Researcher: The target is PduH, from the Terrabacteria group: MIQVFTALTGTSGELAAVTRDVLAGIEEEGVPYAVTTVAEDVPVADLARRAAMRSPLQVGVGIGAGGGVCVHHDMLEDPLPELSSADPADSAAARTLGHNAARIVVGLPLKPD

The starting minibinder is: SQKELIRELKKAYREGKKNKKVEKKMLAQAKDFGFGPEFLAHLEKDDDNNDFILNVFKKRGSGALQAIAFTKQIKKLIKAANQ

The predicted pose of the binder on its target:
């Protein structure tokens, strides 16, 4: 199960839309996920790292209060810039990051952004 | 760490080469993950010198994650071939 950690304080429509697009990307690859809301105000990379540590599949997604998205794998020490979006992620970027989080799990070539 | 990633990739690659069906499929698919013959030749080396592989990861920011995905695919091919 891919772990998705989201910031609690970002209840705006933009954050909900970013989350929906990330989850759509994961669902389109057919990989199971769980969403957890984190009340602590931390950088999106830390959300992704924590999510990856909790994931039995070693893949985590962080969605920050500003709508930034980061994908991390627990074997890596630091999140990669290529698996992070701007703040906020646009719809295409969020969806692609969701696809790539799942593709790491299943062993498929990653999509270009 | 990237050292652990490379170790796992080399291990999976060597195991895949033991089975003709797996080897054929993983070599055919390597290009889709962005890995060419020179990269694959370095996976076959049984040493602790990973400078070439690390340089590939450095030049291609997604290279380490592509390698994780490729390792997963090789393991899937091995599993399928065994049953």
């Amino acid at each position: 199960m891919i772990q998705v950690f989201t910031a609690l304080t970002g209840t705006s429509g933009e954050l909900a839309a970013v989350t929906r697009d990330v989850l759509a990307g994961i669902e389109e690859e057919g990989v199971p996920y769980a969403v957890t809301t984190v009340a602590e105000d931390v950088p999106v990379a830390d959300l992704a790292r924590r999510a990856a540590m909790r994931s039995p599949l070693q893949v985590g997604v962080g969605i920050g209060a500003g709508g930034g998205v980061c994908v991390h794998h627990d074997m890596l020490e630091d999140p990669l810039p290529e698996l992070s979006s701007a703040d906020p992620a646009d719809s295409a970027a969020a969806r692609t990051l969701g696809h790539n989080a799942a593709r790491i799990v299943v062993g498929l070539p990653l999509k270009p952004d | 760490s990237q050292k652990e990633l490379i170790r796992e990739l080399k291990k999976a690659y060597r195991e895949g080469k033991k089975n003709k069906k797996v080897e054929k499929k993983m070599l055919a698919q390597a290009k889709d993950f962005g890995f060419g013959p020179e990269f694959l030749a370095h996976l076959e080396k049984d040493d602790d010198n990973n400078d070439f592989i690390l340089n590939v990861f450095k030049k291609r920011g997604s290279g380490a994650l592509q390698a994780i995905a490729f390792t997963k695919q090789i393991k899937k091919l091995i599993k399928a071939a065994n049953q």

Modeller: All structures and binding effects here are computed predictions, which experiments would have to confirm.

Researcher: Is the binder mutation S1Q favourable or unfavourable for binding?

Modeller: Unfavourable, by prediction. S1, at the binder's tip, forms a backbone-to-backbone hydrogen bond with target M75, and with glutamine no reliable binding pose emerges. That bond needs no particular side chain, so it doesn't explain the loss.

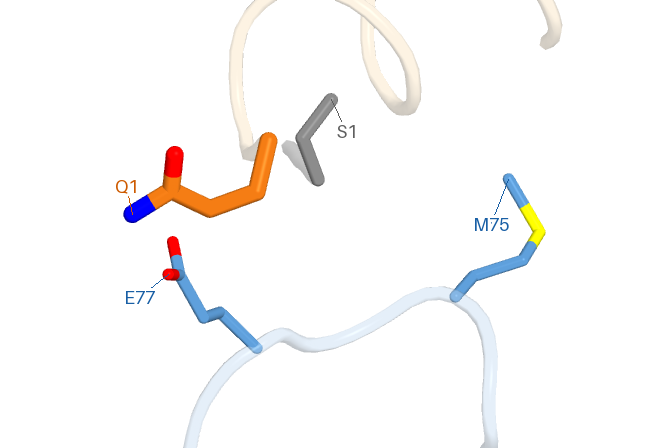
S1Q beside target M75 and E77, with the old side chain gray, the new one orange and target residues blue. These views use one predicted model apiece and draw its polar contacts as dashes; the description keeps to bonds found in a majority of the models.

Researcher: Does I68N improve complementarity at the interface?

Modeller: No, predicted binding worsens. I68, in binder helix 5, rests against target H73 and L76, while the asparagine candidate cannot be placed confidently. A polar amide probably replaces that hydrophobic contact poorly.

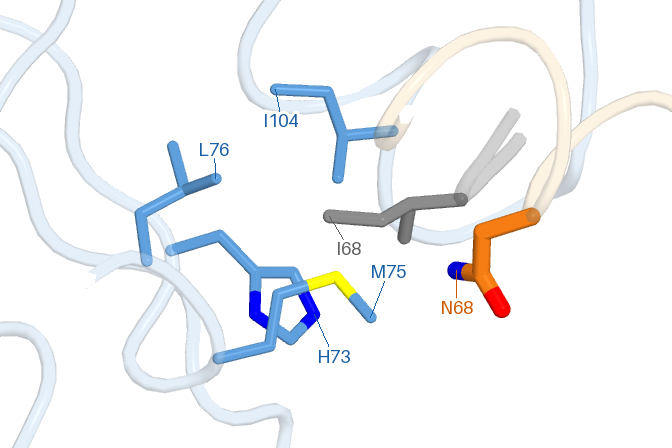
I68N with target H73, M75, L76 and I104.

Researcher: After D32M+Q66V, does binding go down?

Modeller: Yes, it is predicted to fall sharply, leaving no dependable pose. Originally, D32 in helix 2 contacts target P109, and Q66 in helix 5 lies against target L110 and hydrogen-bonds to its backbone. Valine's side chain cannot hydrogen-bond, though either mutation could be responsible.

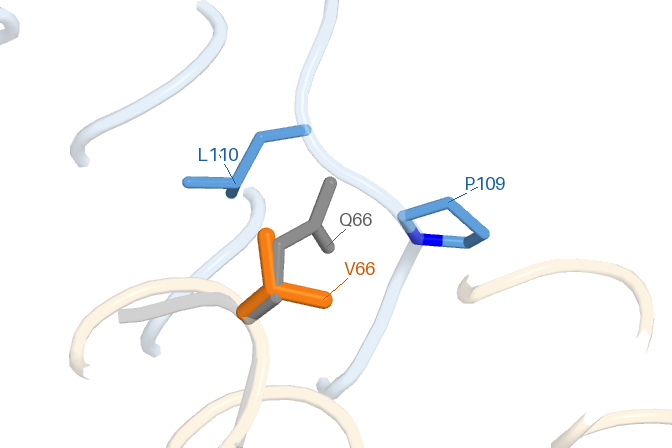
Q66V laid onto the earlier pose, by target P109 and L110.

Researcher: Does G61R+Q66Y leave binding unchanged?

Modeller: No, computed binding drops steeply and the pose becomes uncertain. Binder loop residue G61 only grazes target L80 and E82. Arginine may restrict that loop, or tyrosine may disturb the contact with target L110; the effects aren't separable.

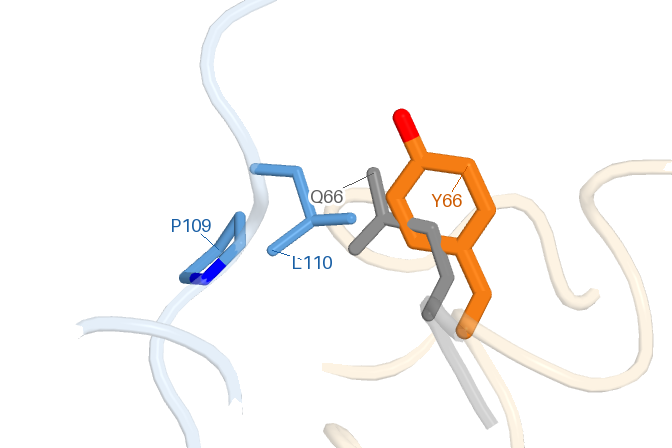
Q66Y near target P109 and L110.

Researcher: Is the N50D candidate stronger or weaker than the starting design?

Modeller: Stronger, by prediction, and it becomes the current lead. Neither residue at this loop position touches the target consistently. Binder K72 gains contact with target V105, but how the added negative charge might help is unclear.

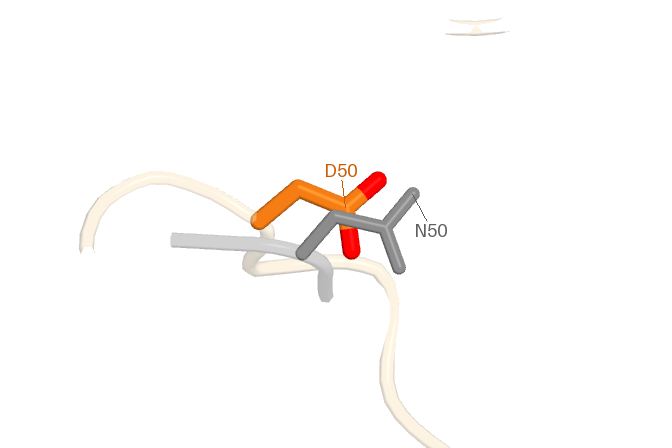
N50D, with no target residue near enough to draw.

Researcher: What is your verdict on L5G: help, hindrance or neither?

Modeller: A large predicted hindrance, with no trustworthy pose. L5 only brushes target M75 and L76, but glycine removes its hydrophobic side chain and may also loosen binder helix 1.

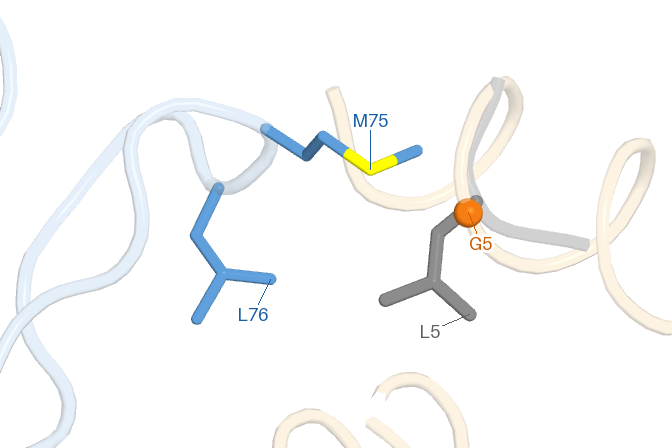
L5G beside target M75 and L76.

Researcher: Is E4K+S62L favourable or unfavourable?

Modeller: It is modelled as unfavourable. Position 4 in helix 1 skims target M75 either way. Loop residue S62 lightly touches target L83 and L110, and leucine settles against L83. These contacts don't account for the decline.

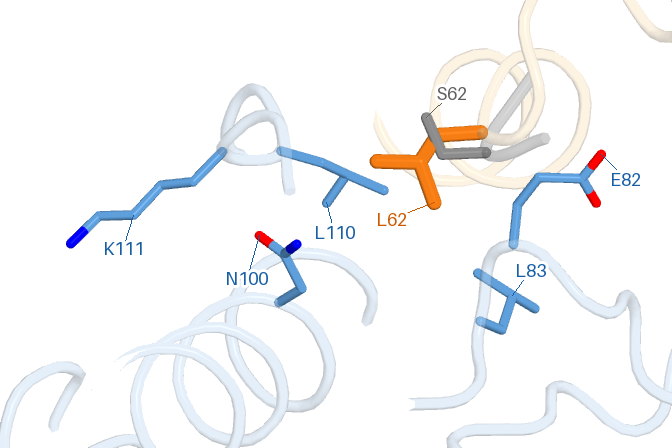
S62L among target E82, L83, N100, L110 and K111.

Researcher: Does A64P+K76N improve the fit to the target?

Modeller: Yes, predicted binding improves, and both join N50D in the current lead. In helix 5, position 64 trades target L76 for L80, while binder N76 keeps lysine's hydrogen bond to the target's V106 backbone. Binder L65 also gains target L80, and binder I68 loses target L76. Proline may steady the start of the helix, but neither mutation can be credited alone.

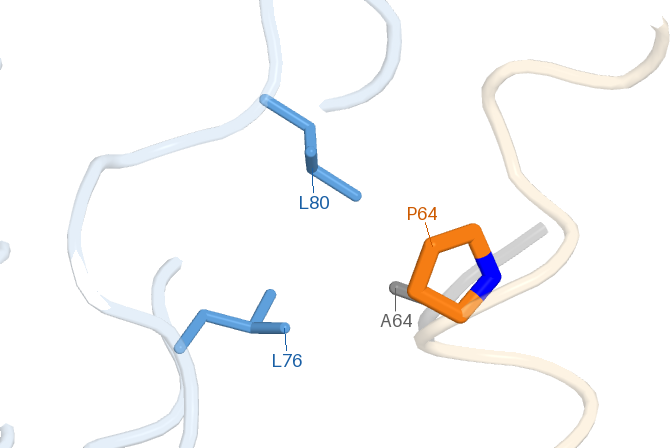
A64P with target L76 and L80.

Researcher: Does binding fall with N55K+A69T?

Modeller: Yes, greatly, in the prediction. Position 55 in helix 4 has no stable target contact either way. A69 in helix 5 grazes target R103, I104, G107 and L108, whereas threonine holds no lasting contact. The binder shifts, and its P64 leaves target L80. Perhaps the branched side chain needs too much room.

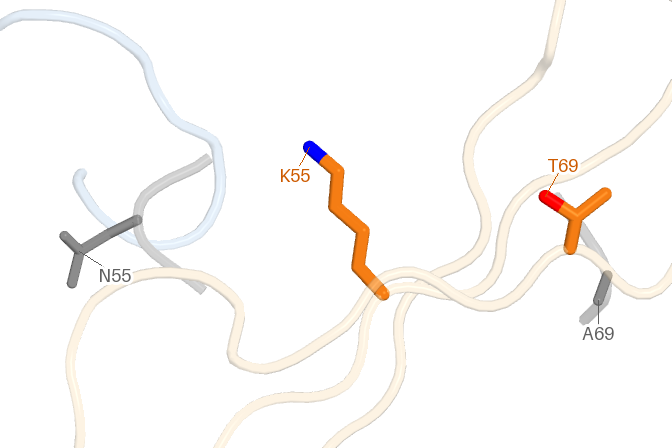
A69T and N55K, with the old binder laid onto the new pose and no target residue near enough to draw.

Researcher: Does binding stay level with G61K+Q66V?

Modeller: No, it is expected to be far weaker, without a convincing pose. The binder gives up a flexible glycine near target L80 and E82, and the glutamine bonded to target L110. Either loss might matter.

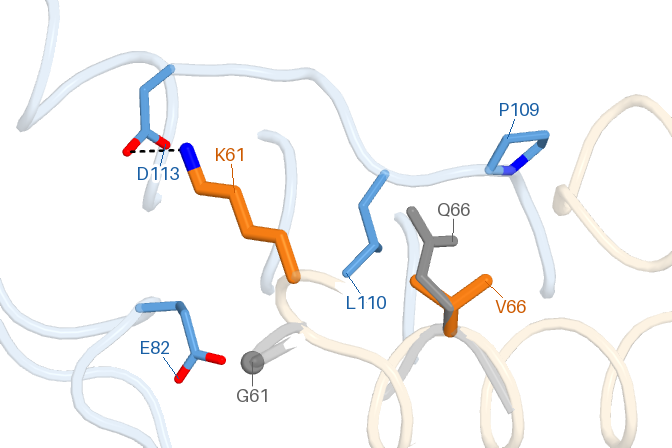
Q66V and G61K with target E82, P109, L110 and D113.

Researcher: Which describes S62K+L65Y: stronger than the current lead, or weaker?

Modeller: A stronger predicted binder, so both mutations carry forward. Where S62 skimmed target E82 and L83, lysine lies along L83 and L110 and forms a salt bridge with D113. In helix 5, Y65 retains leucine's contacts with target L76, L80, L83 and I104, adding hydrogen bonds to the V71 and L80 backbones. Binder E4, P64 and I68 also gain target M75, L76 and I104, respectively. Both new side chains combine nonpolar packing with a polar tip, which plausibly explains their joint benefit.

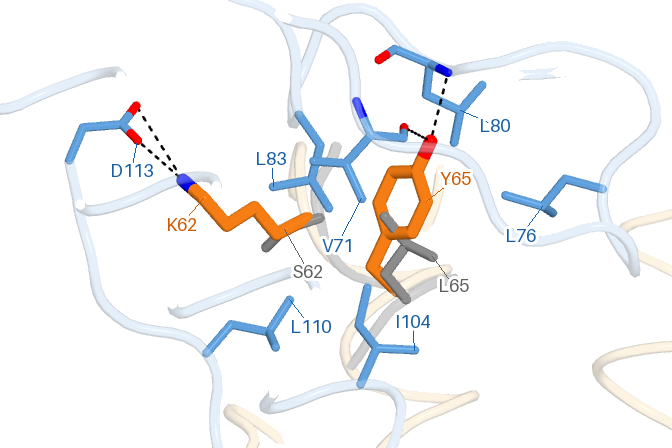
L65Y and S62K with target V71, L76, L80, L83, I104, L110 and D113.

Researcher: Would Y65W+K72W help or hinder?

Modeller: It is predicted to hinder severely, and no clear pose remains. Tryptophan lacks the hydroxyl of Y65 and may overfill its site. Further along helix 5, replacing K72 could also disrupt packing against target V105, V106 and G107.

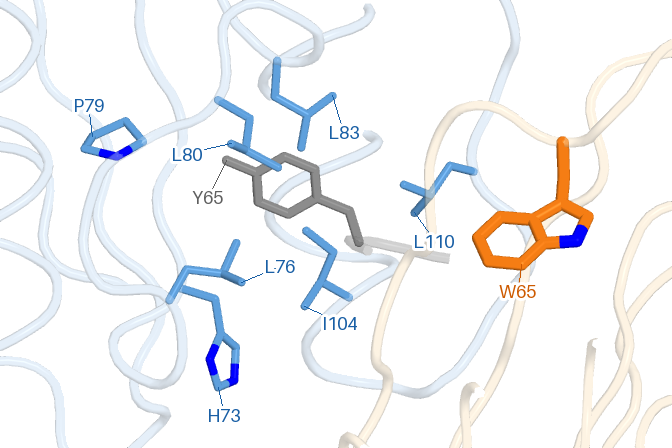
Y65W laid onto the earlier pose, among target H73, L76, P79, L80, L83, I104 and L110.

Researcher: Is G61P+Q66Y favourable for binding?

Modeller: Unfavourable, as computed. Proline, like glycine, just brushes target E82. Y66 keeps the packing and backbone bond at target L110 and adds P109. However, binder D32 loses P109, and binder Y65 gains target H73 but loses its bond to L80. The pair may unsettle neighbouring contacts.

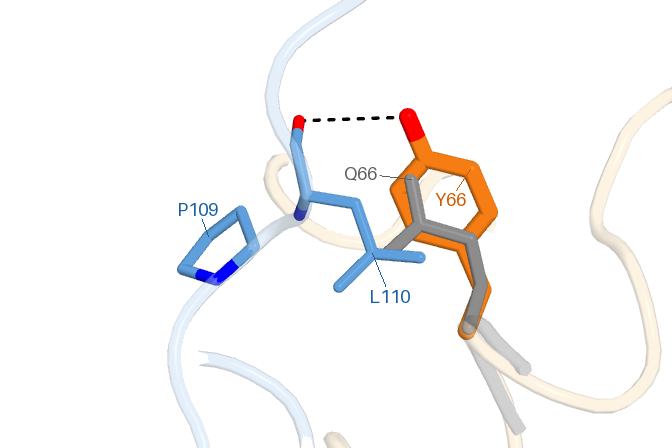
Q66Y beside target P109 and L110.

Researcher: Does F33Q improve complementarity?

Modeller: No, modelled binding worsens greatly. F33 in helix 2 covers target G107, L108 and P109, while glutamine keeps only P109. Binder D32 loses P109 too, and binder Q66 loses its bond to target L110. The broad ring seems to support this whole patch.

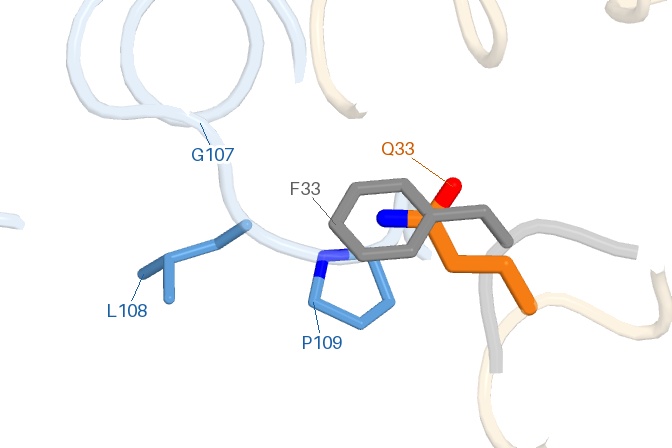
F33Q with target G107, L108 and P109.

Researcher: Does binding go down after K72R?

Modeller: No, it is predicted to stay about level, and the current lead keeps lysine. Arginine loses target V105 but still lies against V106 and G107, suggesting that either long, positive side chain serves.

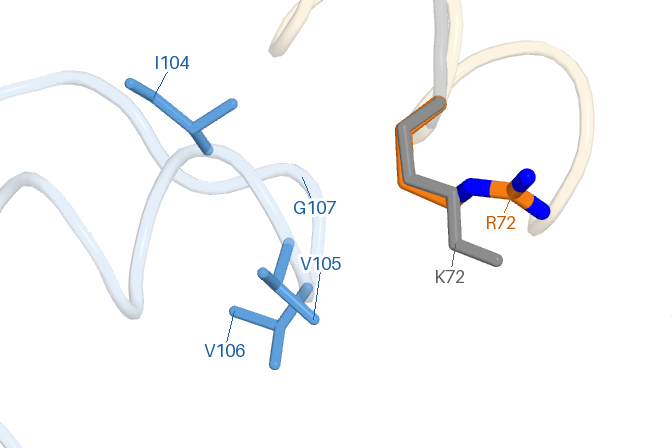
K72R with target I104, V105, V106 and G107.

Researcher: Does E8K leave binding unchanged?

Modeller: Yes, essentially unchanged in the prediction, so it isn't kept. In helix 1, E8 now only grazes target M75; lysine sits against it, while binder E4 loses that contact. The exchange may simply balance out.

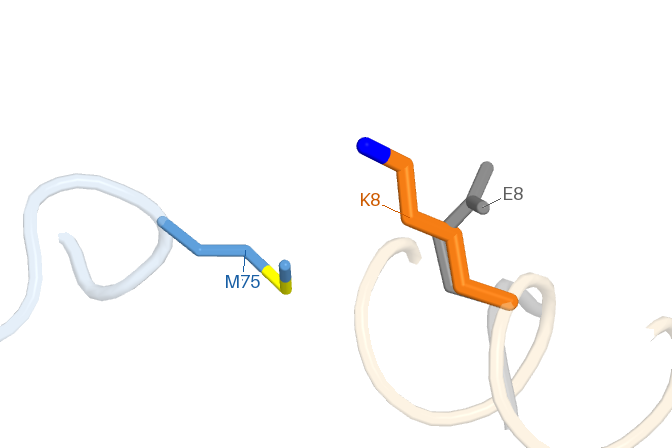
E8K beside target M75.

Researcher: Is the F33V candidate a stronger or weaker binder?

Modeller: Much weaker, by prediction. Valine keeps target P109 but loses G107 and L108. Binder A69 picks up G107, while binder D32 loses P109. Hydrophobicity alone appears insufficient without the ring's reach.

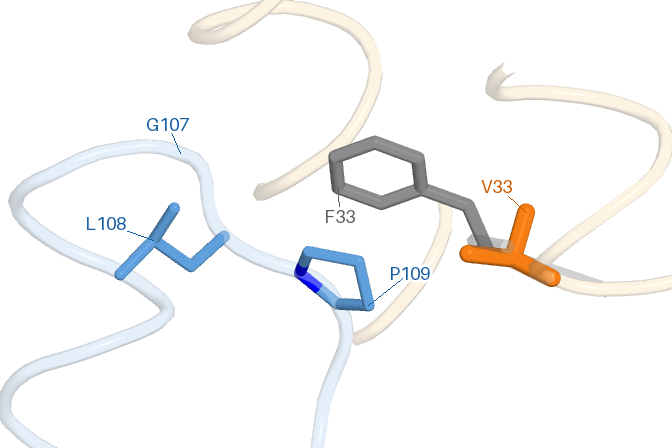
F33V with target G107, L108 and P109.

Researcher: Which candidate is best overall?

Modeller: The current lead, N50D+S62K+A64P+L65Y+K76N, with a confidently modelled interface and far better predicted binding than the start: SQKELIRELKKAYREGKKNKKVEKKMLAQAKDFGFGPEFLAHLEKDDDNDDFILNVFKKRGKGPYQAIAFTKQIKNLIKAANQ

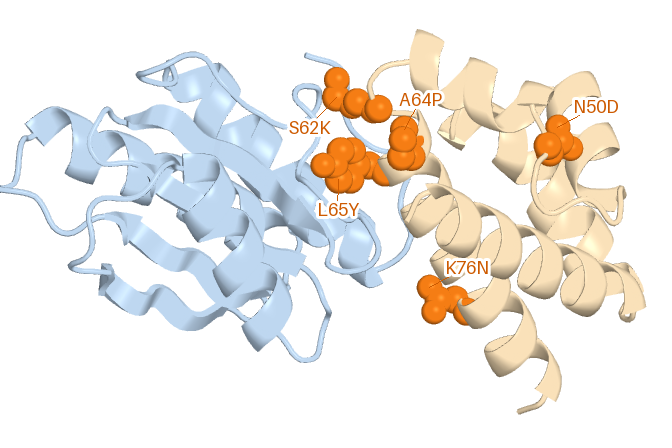
The final complex, target pale blue and binder pale orange, with side chains that differ from the start as orange spheres.

Researcher: What does this target want from a binder?

Modeller: The predictions favour hydrophobic packing combined with hydrogen bonds to the target's backbone. Binder Y65 supplies both, among target L76, L80, L83 and I104, flanked by nonpolar P64 and I68, while the long, positive K62 reaches target D113. Binder F33 lays an aromatic ring across target G107 to P109, and the binder amides Q66 and N76 bond to the backbone at target L110 and V106. At the edge, binder S1, E4 and L5 meet target M75. Aspartate is favoured at binder position 50 for unclear reasons, while position 72 accepts lysine or arginine and position 8 either charge.

On the binder, the predictions argue against glutamine at 1, glycine at 5, asparagine at 68 and removing the ring at 33. Replacing G61 or Q66, enlarging A69 and placing tryptophan at 65 or 72 also look risky, although that evidence comes only from paired mutations.